The target is small ribosomal subunit protein uS5 from Salinibacter ruber.

Target sequence: MADRKEQKRVNAEKRQENWVDRLVSVNRVSKVVKGGRRFSFNTVVVVGNEDGLVGTGLGKANEVSSAISKGADDAKKNVIRVPMRDGTIPHKVVGKQDAGKVLLKPASPGTGVIAGGGVRAVLECAGYRNVLTKSLGTSNPHNQVKATINALAETEDALEVARRRDIPLEKVFNG

Starting minibinder sequence: SPGYDIQFSFTYRDDDGNLRVDTFPMYREQQEELQEIIAEMKDMSPEEAVRVAREKSEALQAQ

Here is the predicted structure of the unmutated complex.
Amino acid sequence: MADRKEQKRVNAEKRQENWVDRLVSVNRVSKVVKGGRRFSFNTVVVVGNEDGLVGTGLGKANEVSSAISKGADDAKKNVIRVPMRDGTIPHKVVGKQDAGKVLLKPASPGTGVIAGGGVRAVLECAGYRNVLTKSLGTSNPHNQVKATINALAETEDALEVARRRDIPLEKVFNG
Amino acid sequence: SPGYDIQFSFTYRDDDGNLRVDTFPMYREQQEELQEIIAEMKDMSPEEAVRVAREKSEALQAQ
């Protein structure tokens, strides 16, 4: 269930942020038509503020730069806030989207973002500095990106979980 | 390798009518070059564009 106050905060943050974007994939589609060939471009783009906001979008256009721009615009509409603790995620989590499946693990300072392709784009755009990842499913870029975002959306601030469930903080981290 | 962040692919029909998808990795740092490469290929046949993209991808791997 969407929290109306949280969505309002996310929308306000989007207006005040410095955005980065990352192109994850480009697919040039050729079509044979009367008189020759036509091209269209499909893009997967990730955007974020490197400070807890991240989203993904799809672009389609007859020019690659337009497809990238449309993908970025679409991604900004899908931005969510994700939890971050000392440059990493709060706890281990698995995210899924269709056949995409991604395991994310917290990591200590100095580890870096150990991820490929779209998973790395999500984590970097969100502002994580240290995360270990493993792709467990298909290599479809959009599904990998969405699986990663879904995983991050499922992580919870340990203090908020402990408060809500009335349990010690260490139990949140240890399961 | 840490330099291969963008999946670039071509979807087209070959001379036999079969749908083809050819996929190449490219470095994130070279996104501007990707746009120039795509522009260079705009008037190429699909087969020629794939050949050029493969050569560029392989040259990056050799560095």
């Amino acid at each position: 269930m969407a929290d109306r106050k949280e969505q309002k905060r996310v929308n306000a943050e989007k207006r005040q942020e410095n955005w980065v974007d990352r192109l994850v994939s480009v697919n040039r589609v050729s079509k044979v038509v009367k008189g020759g060939r036509r091209f269209s471009f499909n893009t997967v783009v990730v955007v974020g503020n490197e400070d807890g906001l991240v989203g993904t979008g799809l672009g389609k256009a007859n020019e690659v730069s337009s497809a990238i721009s449309k993908g970025a615009d679409d991604a900004k509409k899908n931005v969510i806030r994700v939890p971050m603790r000392d440059g990493t995620i709060p706890h281990k989590v698995v995210g899924k989207q269709d056949a995409g499946k991604v395991l994310l693990k917290p990591a200590s300072p100095g580890t870096g973002v150990i991820a490929g392709g779209g998973v790395r784009a999500v984590l970097e755009c969100a502002g994580y500095r240290n995360v270990l990842t493993k792709s467990l499913g298909t290599s479809n870029p959009h599904n990998q990106v969405k699986a990663t975002i879904n995983a991050l959306a499922e992580t919870e601030d340990a203090l908020e979980v402990a408060r809500r469930r009335d349990i010690p903080l260490e139990k949140v981290f240890n399961g | 390798s840490p330099g291969y962040d963008i999946q670039f692919s071509f979807t087209y029909r070959d001379d036999d009518g079969n749908l083809r998808v050819d996929t190449f990795p490219m470095y994130r740092e070279q996104q501007e070059e990707l746009q120039e490469i795509i522009a260079e290929m705009k008037d190429m046949s699909p087969e020629e564009a794939v050949r050029v993209a493969r050569e560029k991808s392989e040259a990056l791997q050799a560095q």

All structures and binding effects described here are computed, and none has been measured.

The first step is Gln7→Ser, in the binder's first strand. Gln7 forms backbone hydrogen bonds with target Val24 and Val26 and rests against Ser25 and Pro141. Benchmarked against the starting design, the variant ranks about equally for predicted binding, so the start remains the current lead. Ser7 loses target Pro141 but keeps the other contacts, suggesting that backbone pairing matters more here than side-chain length.

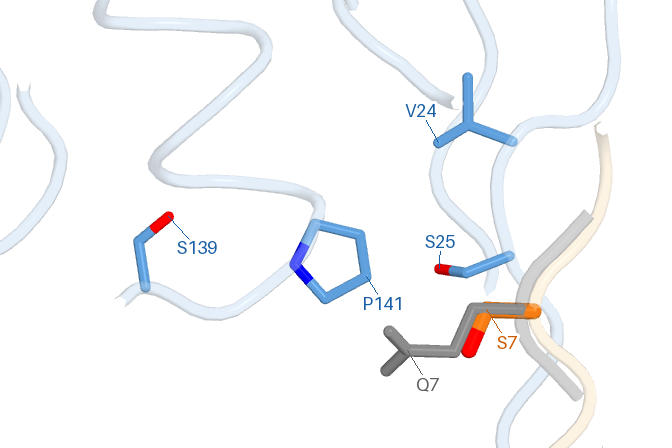
Gln7→Ser near target Val24, Ser25 and Pro141, with the old side chain gray, the new one orange and target residues blue. Throughout, dashed lines are the polar contacts of just the one model drawn; the discussion ignores those that don't recur across predictions.

Phe10→Asp replaces a strand residue that lies against target Arg28. Under this replacement, the interface is predicted to become far weaker. Asp10 forms a salt bridge with that arginine, while binder Pro46 loses contact with target Arg37. The new charge pair probably cannot repay the loss of a hydrophobic side chain, which may support the binder's own packing.

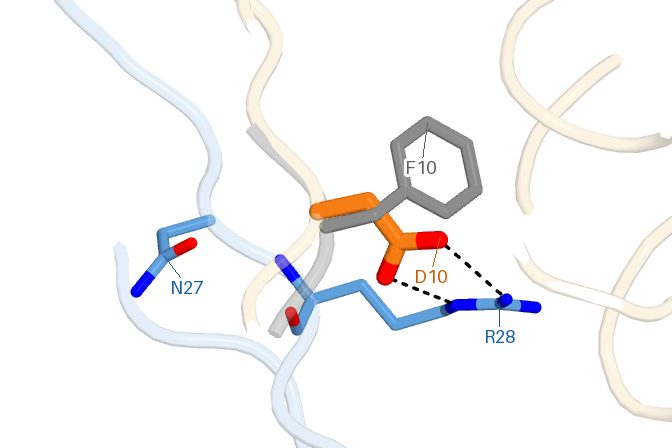
Phe10→Asp beside target Asn27 and Arg28.

Gln31→Glu and Met41→Ile come together in the binder's first helix. Gln31 contacts target Leu23, and Met41 only grazes target Arg28. The variant behaves as an improved binder in the prediction and becomes the current lead. Glu31 stays on Leu23, and hydrogen bonds involving the backbone appear from binder Ile41 and Met44 to target Arg28, and from binder Thr11 to target Asn27. The helix may sit more closely, though neither replacement can be credited alone.

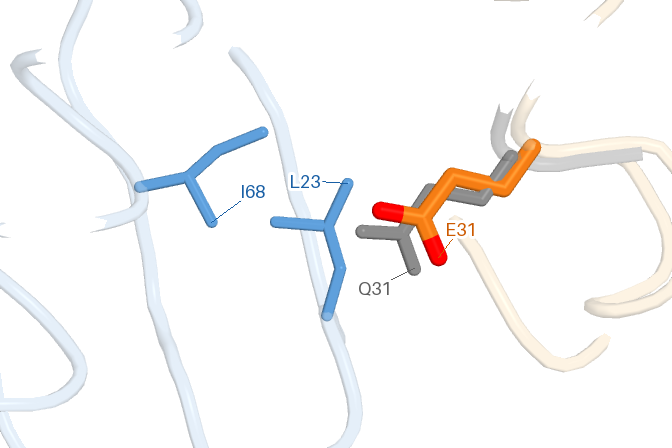
Gln31→Glu with target Leu23 and Ile68.

Ala49→His enlarges a residue in the binder's second helix that has only marginal contact with target Arg28. Our model suggests that it greatly hinders recognition of the target, and Ala49 stays. The variant cannot be placed reliably, so there are no new contacts to read. One possibility is that the ring crowds a space suited to a methyl group.

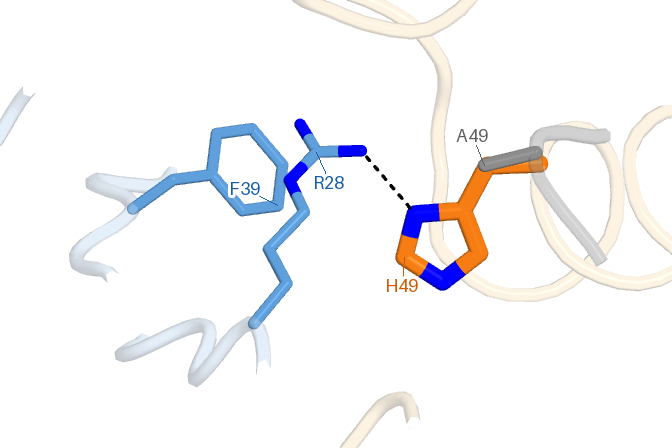
Ala49→His near target Arg28 and Phe39.

Tyr12→Thr changes a strand residue that just brushes target Ser30. The variant's predicted binding underperforms the current lead. Thr12 touches Ser30 just as lightly, so the contacts do not explain the drop. The aromatic ring may serve the binder's own fold.

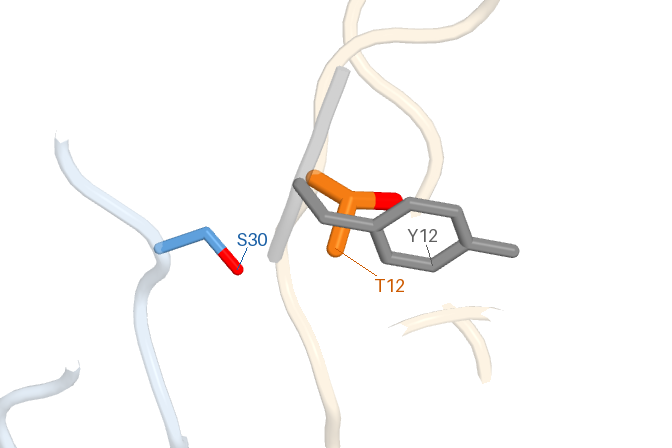
Tyr12→Thr next to target Ser30.

The next step pairs Asp5→Pro with Ala49→Gln. Asp5 lightly touches target Leu23, Val24, Gly117 and Arg120, while Ala49 skims target Arg28. Computed scoring places the pair far below the current lead. Gln49 hydrogen-bonds to target Arg28, but Pro5 holds no consistent contact and the binder shifts. Binder Tyr4 now meets target Arg22, and the binder's own Arg28 moves away from target Arg22 and Arg120. Proline may distort the strand, or glutamine may be too large; this step cannot separate the two.

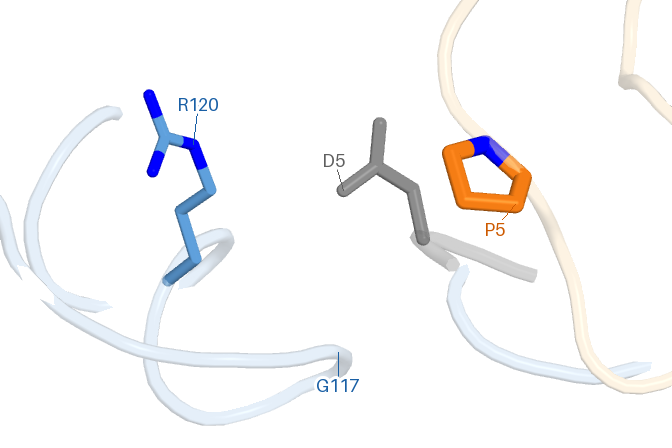
Asp5→Pro with target Gly117 and Arg120.

Tyr4→Ser is combined with Ala49→Tyr. The original residues make only faint contact, loop residue Tyr4 with target Gly117 and Ala49 with target Arg28. Benchmarked against the current lead, the variant ranks far lower for predicted binding. No dependable bound arrangement emerges. The result fits a shortage of room at position 49, although removing Tyr4 could also contribute.

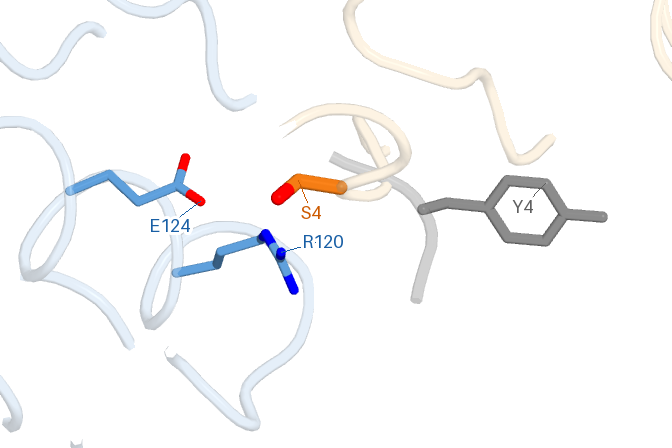
Tyr4→Ser near target Arg120 and Glu124, with the variant laid onto the earlier design's pose.

Thr11→Tyr alters a strand residue that hydrogen-bonds to target Asn27, pairs with the backbone of target Arg28 and Ser30, and touches Val29. Under this replacement, the interface is expected to become much weaker. Tyr11 keeps the backbone pairing and lies against Asn27 and Val29, but both it and binder Ser9 lack the hydrogen bonds to Asn27. New bonds from binder Gly3 and Tyr4 to target Arg120 apparently do not compensate. The ring likely disrupts a polar site suited to short hydroxyl side chains.

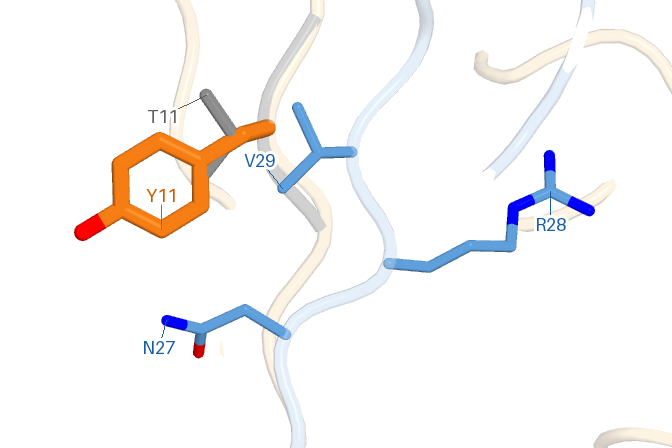
Thr11→Tyr alongside target Asn27, Arg28 and Val29.

Ser9→Gln and Lys42→Phe are tried together. Ser9 pairs with the backbone of target Val26 and Arg28 and hydrogen-bonds to Asn27; Lys42 scarcely reaches target Arg28 and Phe39. In the model, the variant behaves as a severely compromised binder. Its position on the target is uncertain. Glutamine may be too long for the Asn27 bond, or phenylalanine may fit poorly on the helix, but the cause is unresolved.

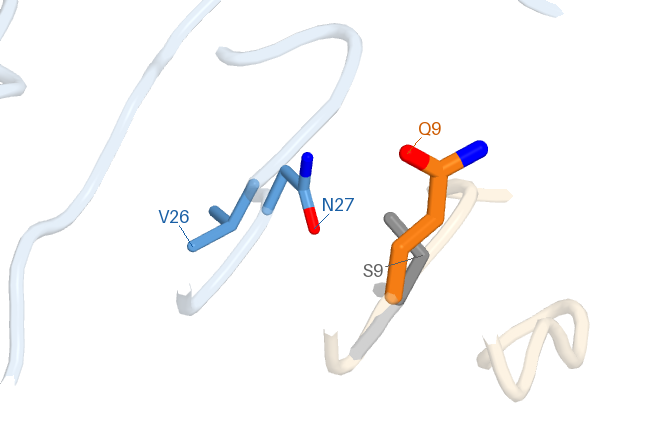
Ser9→Gln beside target Val26 and Asn27.

Glu47→Tyr replaces a second-helix residue at the fringe of target Arg37. Our model suggests that it has little effect on recognition of the target, and the lead is unchanged. Tyr47 makes no lasting target contact, so this position probably contributes little to the interface.

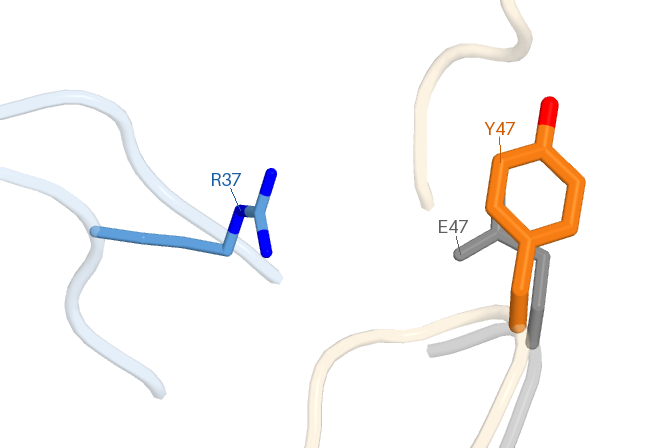
Glu47→Tyr near target Arg37.

Ile38→Ala trims a first-helix side chain that sits against target Phe41 and Val64. The variant's predicted binding outperforms the current lead, and Ala38 is carried forward. Alanine keeps both partners, while binder Leu34 gains contact with target Val26, binder Gln35 with target Ile68, and binder Ile41 with target Arg28. Binder Thr11 loses its backbone pairing with target Ser30. A smaller side chain seems to let the helix settle closer, bringing its neighbors onto the target.

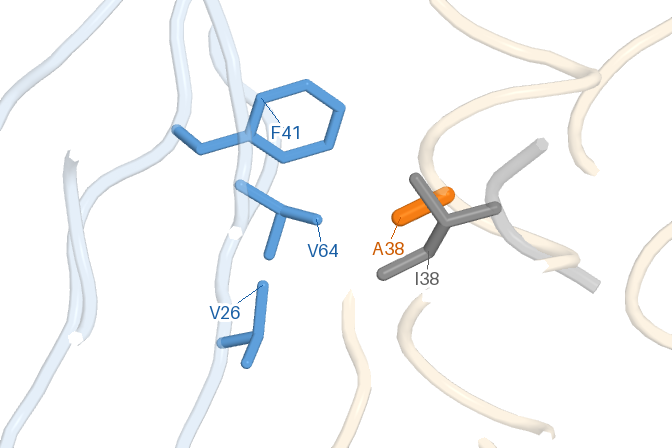
Ile38→Ala facing target Val26, Phe41 and Val64.

Ser9→Asp puts a charge on the strand residue that hydrogen-bonds to target Asn27 and pairs with target Val26 and Arg28. Scoring of the modelled complex places it below the current lead. Asp9 retains the backbone pairing and still touches Asn27, but without the hydrogen bond. A serine hydroxyl can both donate and accept, whereas a carboxylate only accepts, which may explain the poorer match.

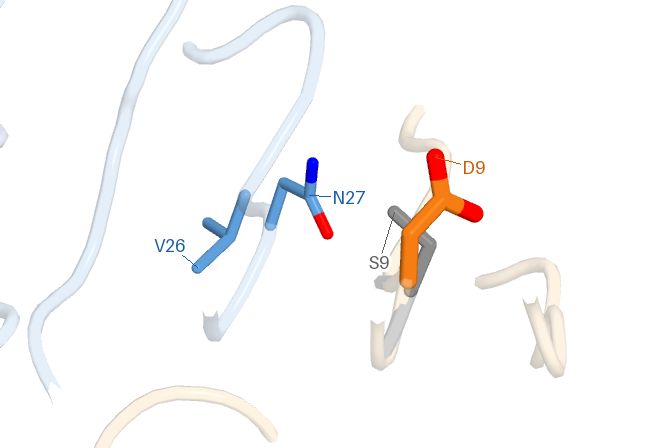
Ser9→Asp with target Val26 and Asn27.

Ala38→Leu adds bulk where alanine meets target Phe41 and Val64. Benchmarked against the current lead, the variant ranks lower for predicted binding. Leu38 also reaches target Val26, and binder Thr11 regains its pairing with target Ser30, but binder Ile41 comes off target Phe41. Like isoleucine, leucine probably props the helix away from this hydrophobic patch, even though it touches more of the patch itself.

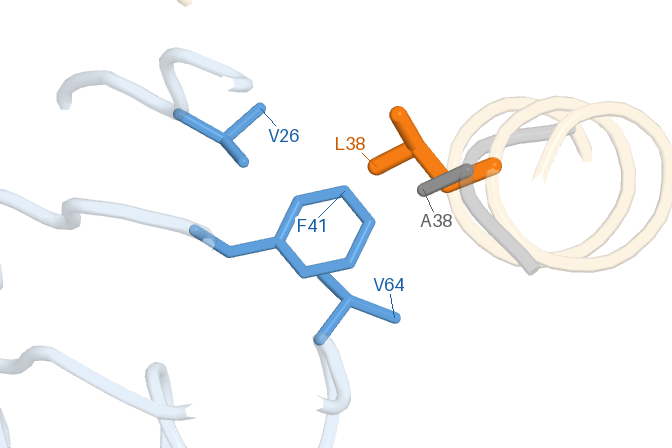
Ala38→Leu among target Val26, Phe41 and Val64.

Glu31→Ile makes the helix residue resting on target Leu23 hydrophobic. Under this replacement, the interface is predicted to become neither clearly stronger nor weaker, so Glu31 stays. Ile31 keeps the Leu23 contact, and binder Leu34 gains target Val64. However, binder Gln35 loses target Ile68, binder Ile41 loses target Phe41, and binder Lys42 loses a backbone hydrogen bond to target Arg28. These changes may offset one another, and a negative charge at position 31 appears dispensable.

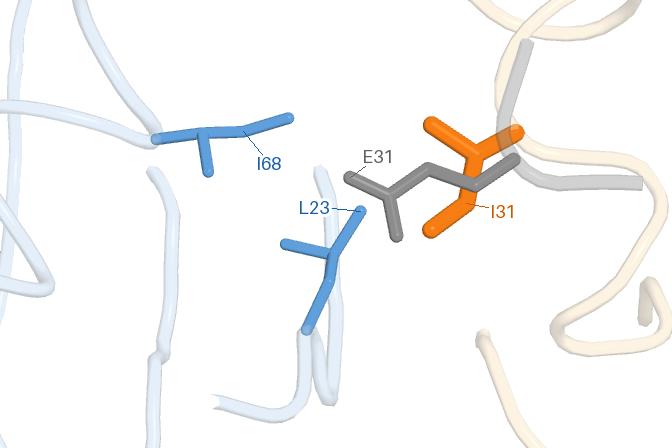
Glu31→Ile near target Leu23 and Ile68.

Ser45→His changes a loop residue in glancing contact with target Arg28, Arg37 and Phe39. The variant behaves computationally as a binder about equivalent to the current lead and is not kept. His45 makes the same faint contacts, suggesting that the loop has room for a ring but gains nothing from it.

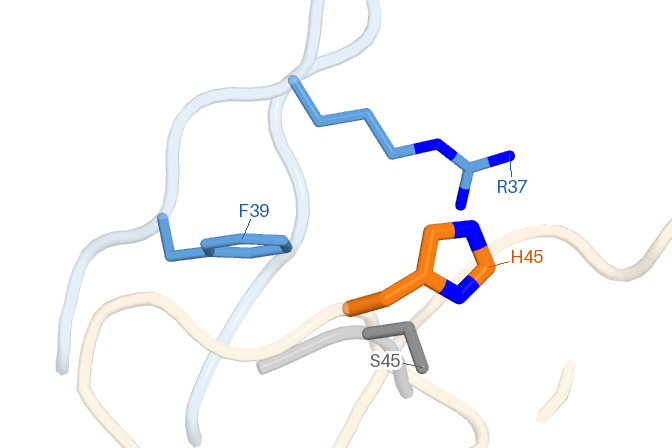
Ser45→His beside target Arg37 and Phe39.

Arg28→Asp and Ile41→Glu both introduce acids into the binder. Its Arg28 forms a salt bridge with target Glu124, leans on target Arg22, and lies near the like charges of Arg22 and Arg120. Its Ile41 contacts target Phe41 and Arg28, with a backbone hydrogen bond to the latter. Our model suggests that the pair strongly hinders recognition of the target. No trustworthy placement is found. Asp28 could repel target Glu124, and Glu41 could put a charge into nonpolar packing, but neither effect is isolated.

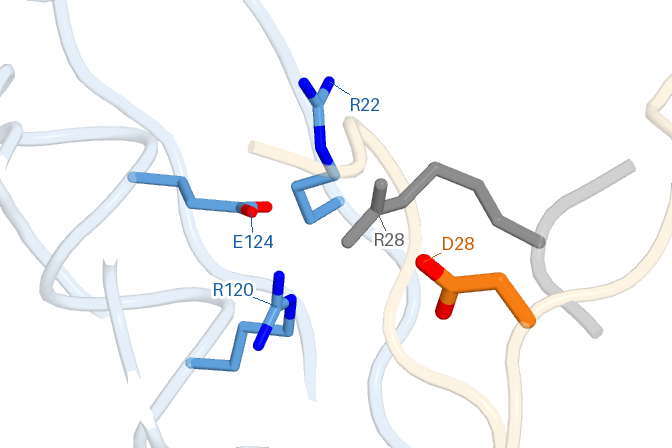
Binder Arg28→Asp near target Arg22, Arg120 and Glu124, with the variant superimposed on the earlier design's pose.

Thr11→His replaces a residue that, in the current lead, hydrogen-bonds to target Asn27 and pairs with the backbone of target Arg28. The variant's computed binding underperforms the lead. His11 keeps the pairing and rests on target Asn27 and Val29, but the Asn27 hydrogen bonds from binder positions 9 and 11 disappear. Tyrosine causes the same losses, supporting the inference that a ring here disturbs the neighboring serine as well.

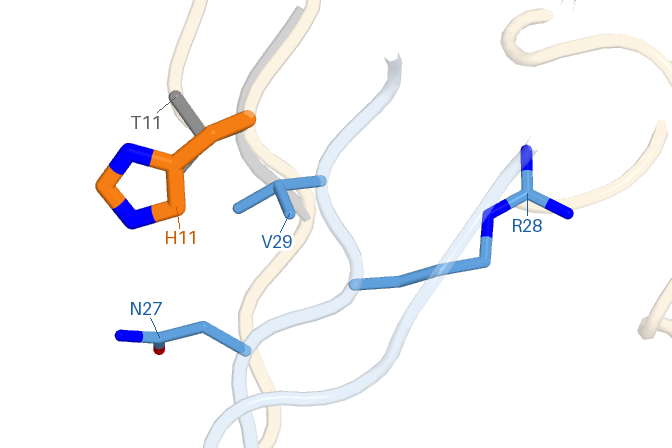
Thr11→His with target Asn27, Arg28 and Val29.

Phe10→Ile exchanges the ring lying against target Arg28 for a branched aliphatic side chain. Scoring places its predicted binding above the current lead, and the replacement is kept. Ile10 only grazes target Asn27 and Arg28. Binder Lys42 gains contact with target Phe41 and Glu63 while losing its backbone bond to target Arg28, and binder Ile41 no longer packs against target Arg28 or Phe41. These mixed changes do not clearly explain the gain. Isoleucine is hydrophobic and favors strands, unlike aspartate, so it may support the fold while letting the helix adjust.

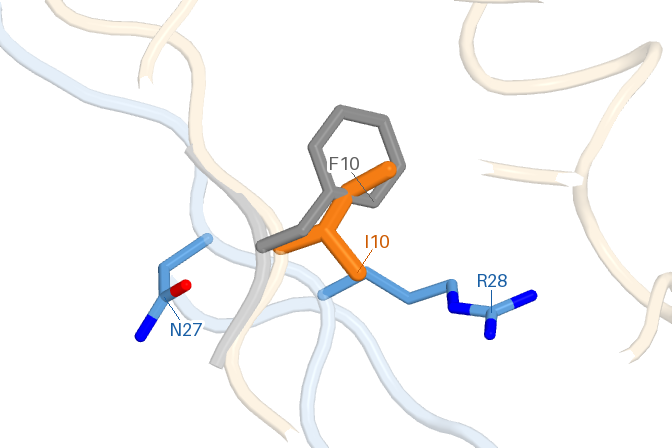
Phe10→Ile beside target Asn27 and Arg28.

The best design in the series carries Phe10→Ile, Gln31→Glu, Ile38→Ala and Met41→Ile. It ranks far above the start for predicted binding, and its interface is modelled with confidence.

Final sequence: SPGYDIQFSITYRDDDGNLRVDTFPMYREQEEELQEIAAEIKDMSPEEAVRVAREKSEALQAQ

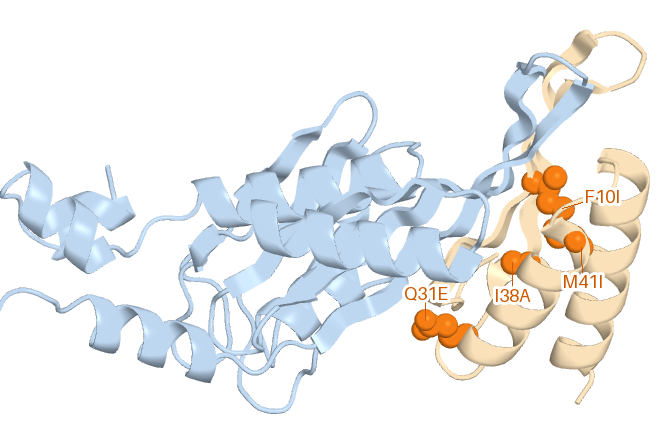
The final complex, with the target pale blue, the binder pale orange and side chains that differ from the start as orange spheres.

For this target, the predictions favor a binder strand whose positions 7, 9 and 11 pair with the backbone of target Val24, Val26 and Arg28, with binder Ile6 and Phe8 covering target Leu23 and Val26. Small hydroxyl side chains, Ser9 and Thr11, are preferred for hydrogen bonding to target Asn27. Between them, position 10 favors a hydrophobic residue, with isoleucine ahead of phenylalanine.

On the binder's first helix, the predictions favor alanine at 38 against target Phe41 and Val64, with Leu34 reaching target Val26 and Gln35 reaching target Val64 and Ile68. Binder Ile41 and Met44 hold target Arg28 through backbone hydrogen bonds, although Ile41 is introduced only alongside Glu31. Binder Lys42 meets target Phe41, Asn62 and Glu63, and binder Pro46 meets target Arg37 and Phe39. Salt bridges join binder Asp5 to target Arg120 and binder Arg28 to target Glu124, though neither is tested alone. Binder positions 7, 31, 45 and 47 tolerate the alternatives tried.

The predictions disfavor aspartate at binder positions 9 or 10, rings at 11, threonine in place of Tyr12, and bulky residues at 38 or 49. Across the series, they tend to reward side chains that leave their neighbors well seated, more than those that add a contact of their own.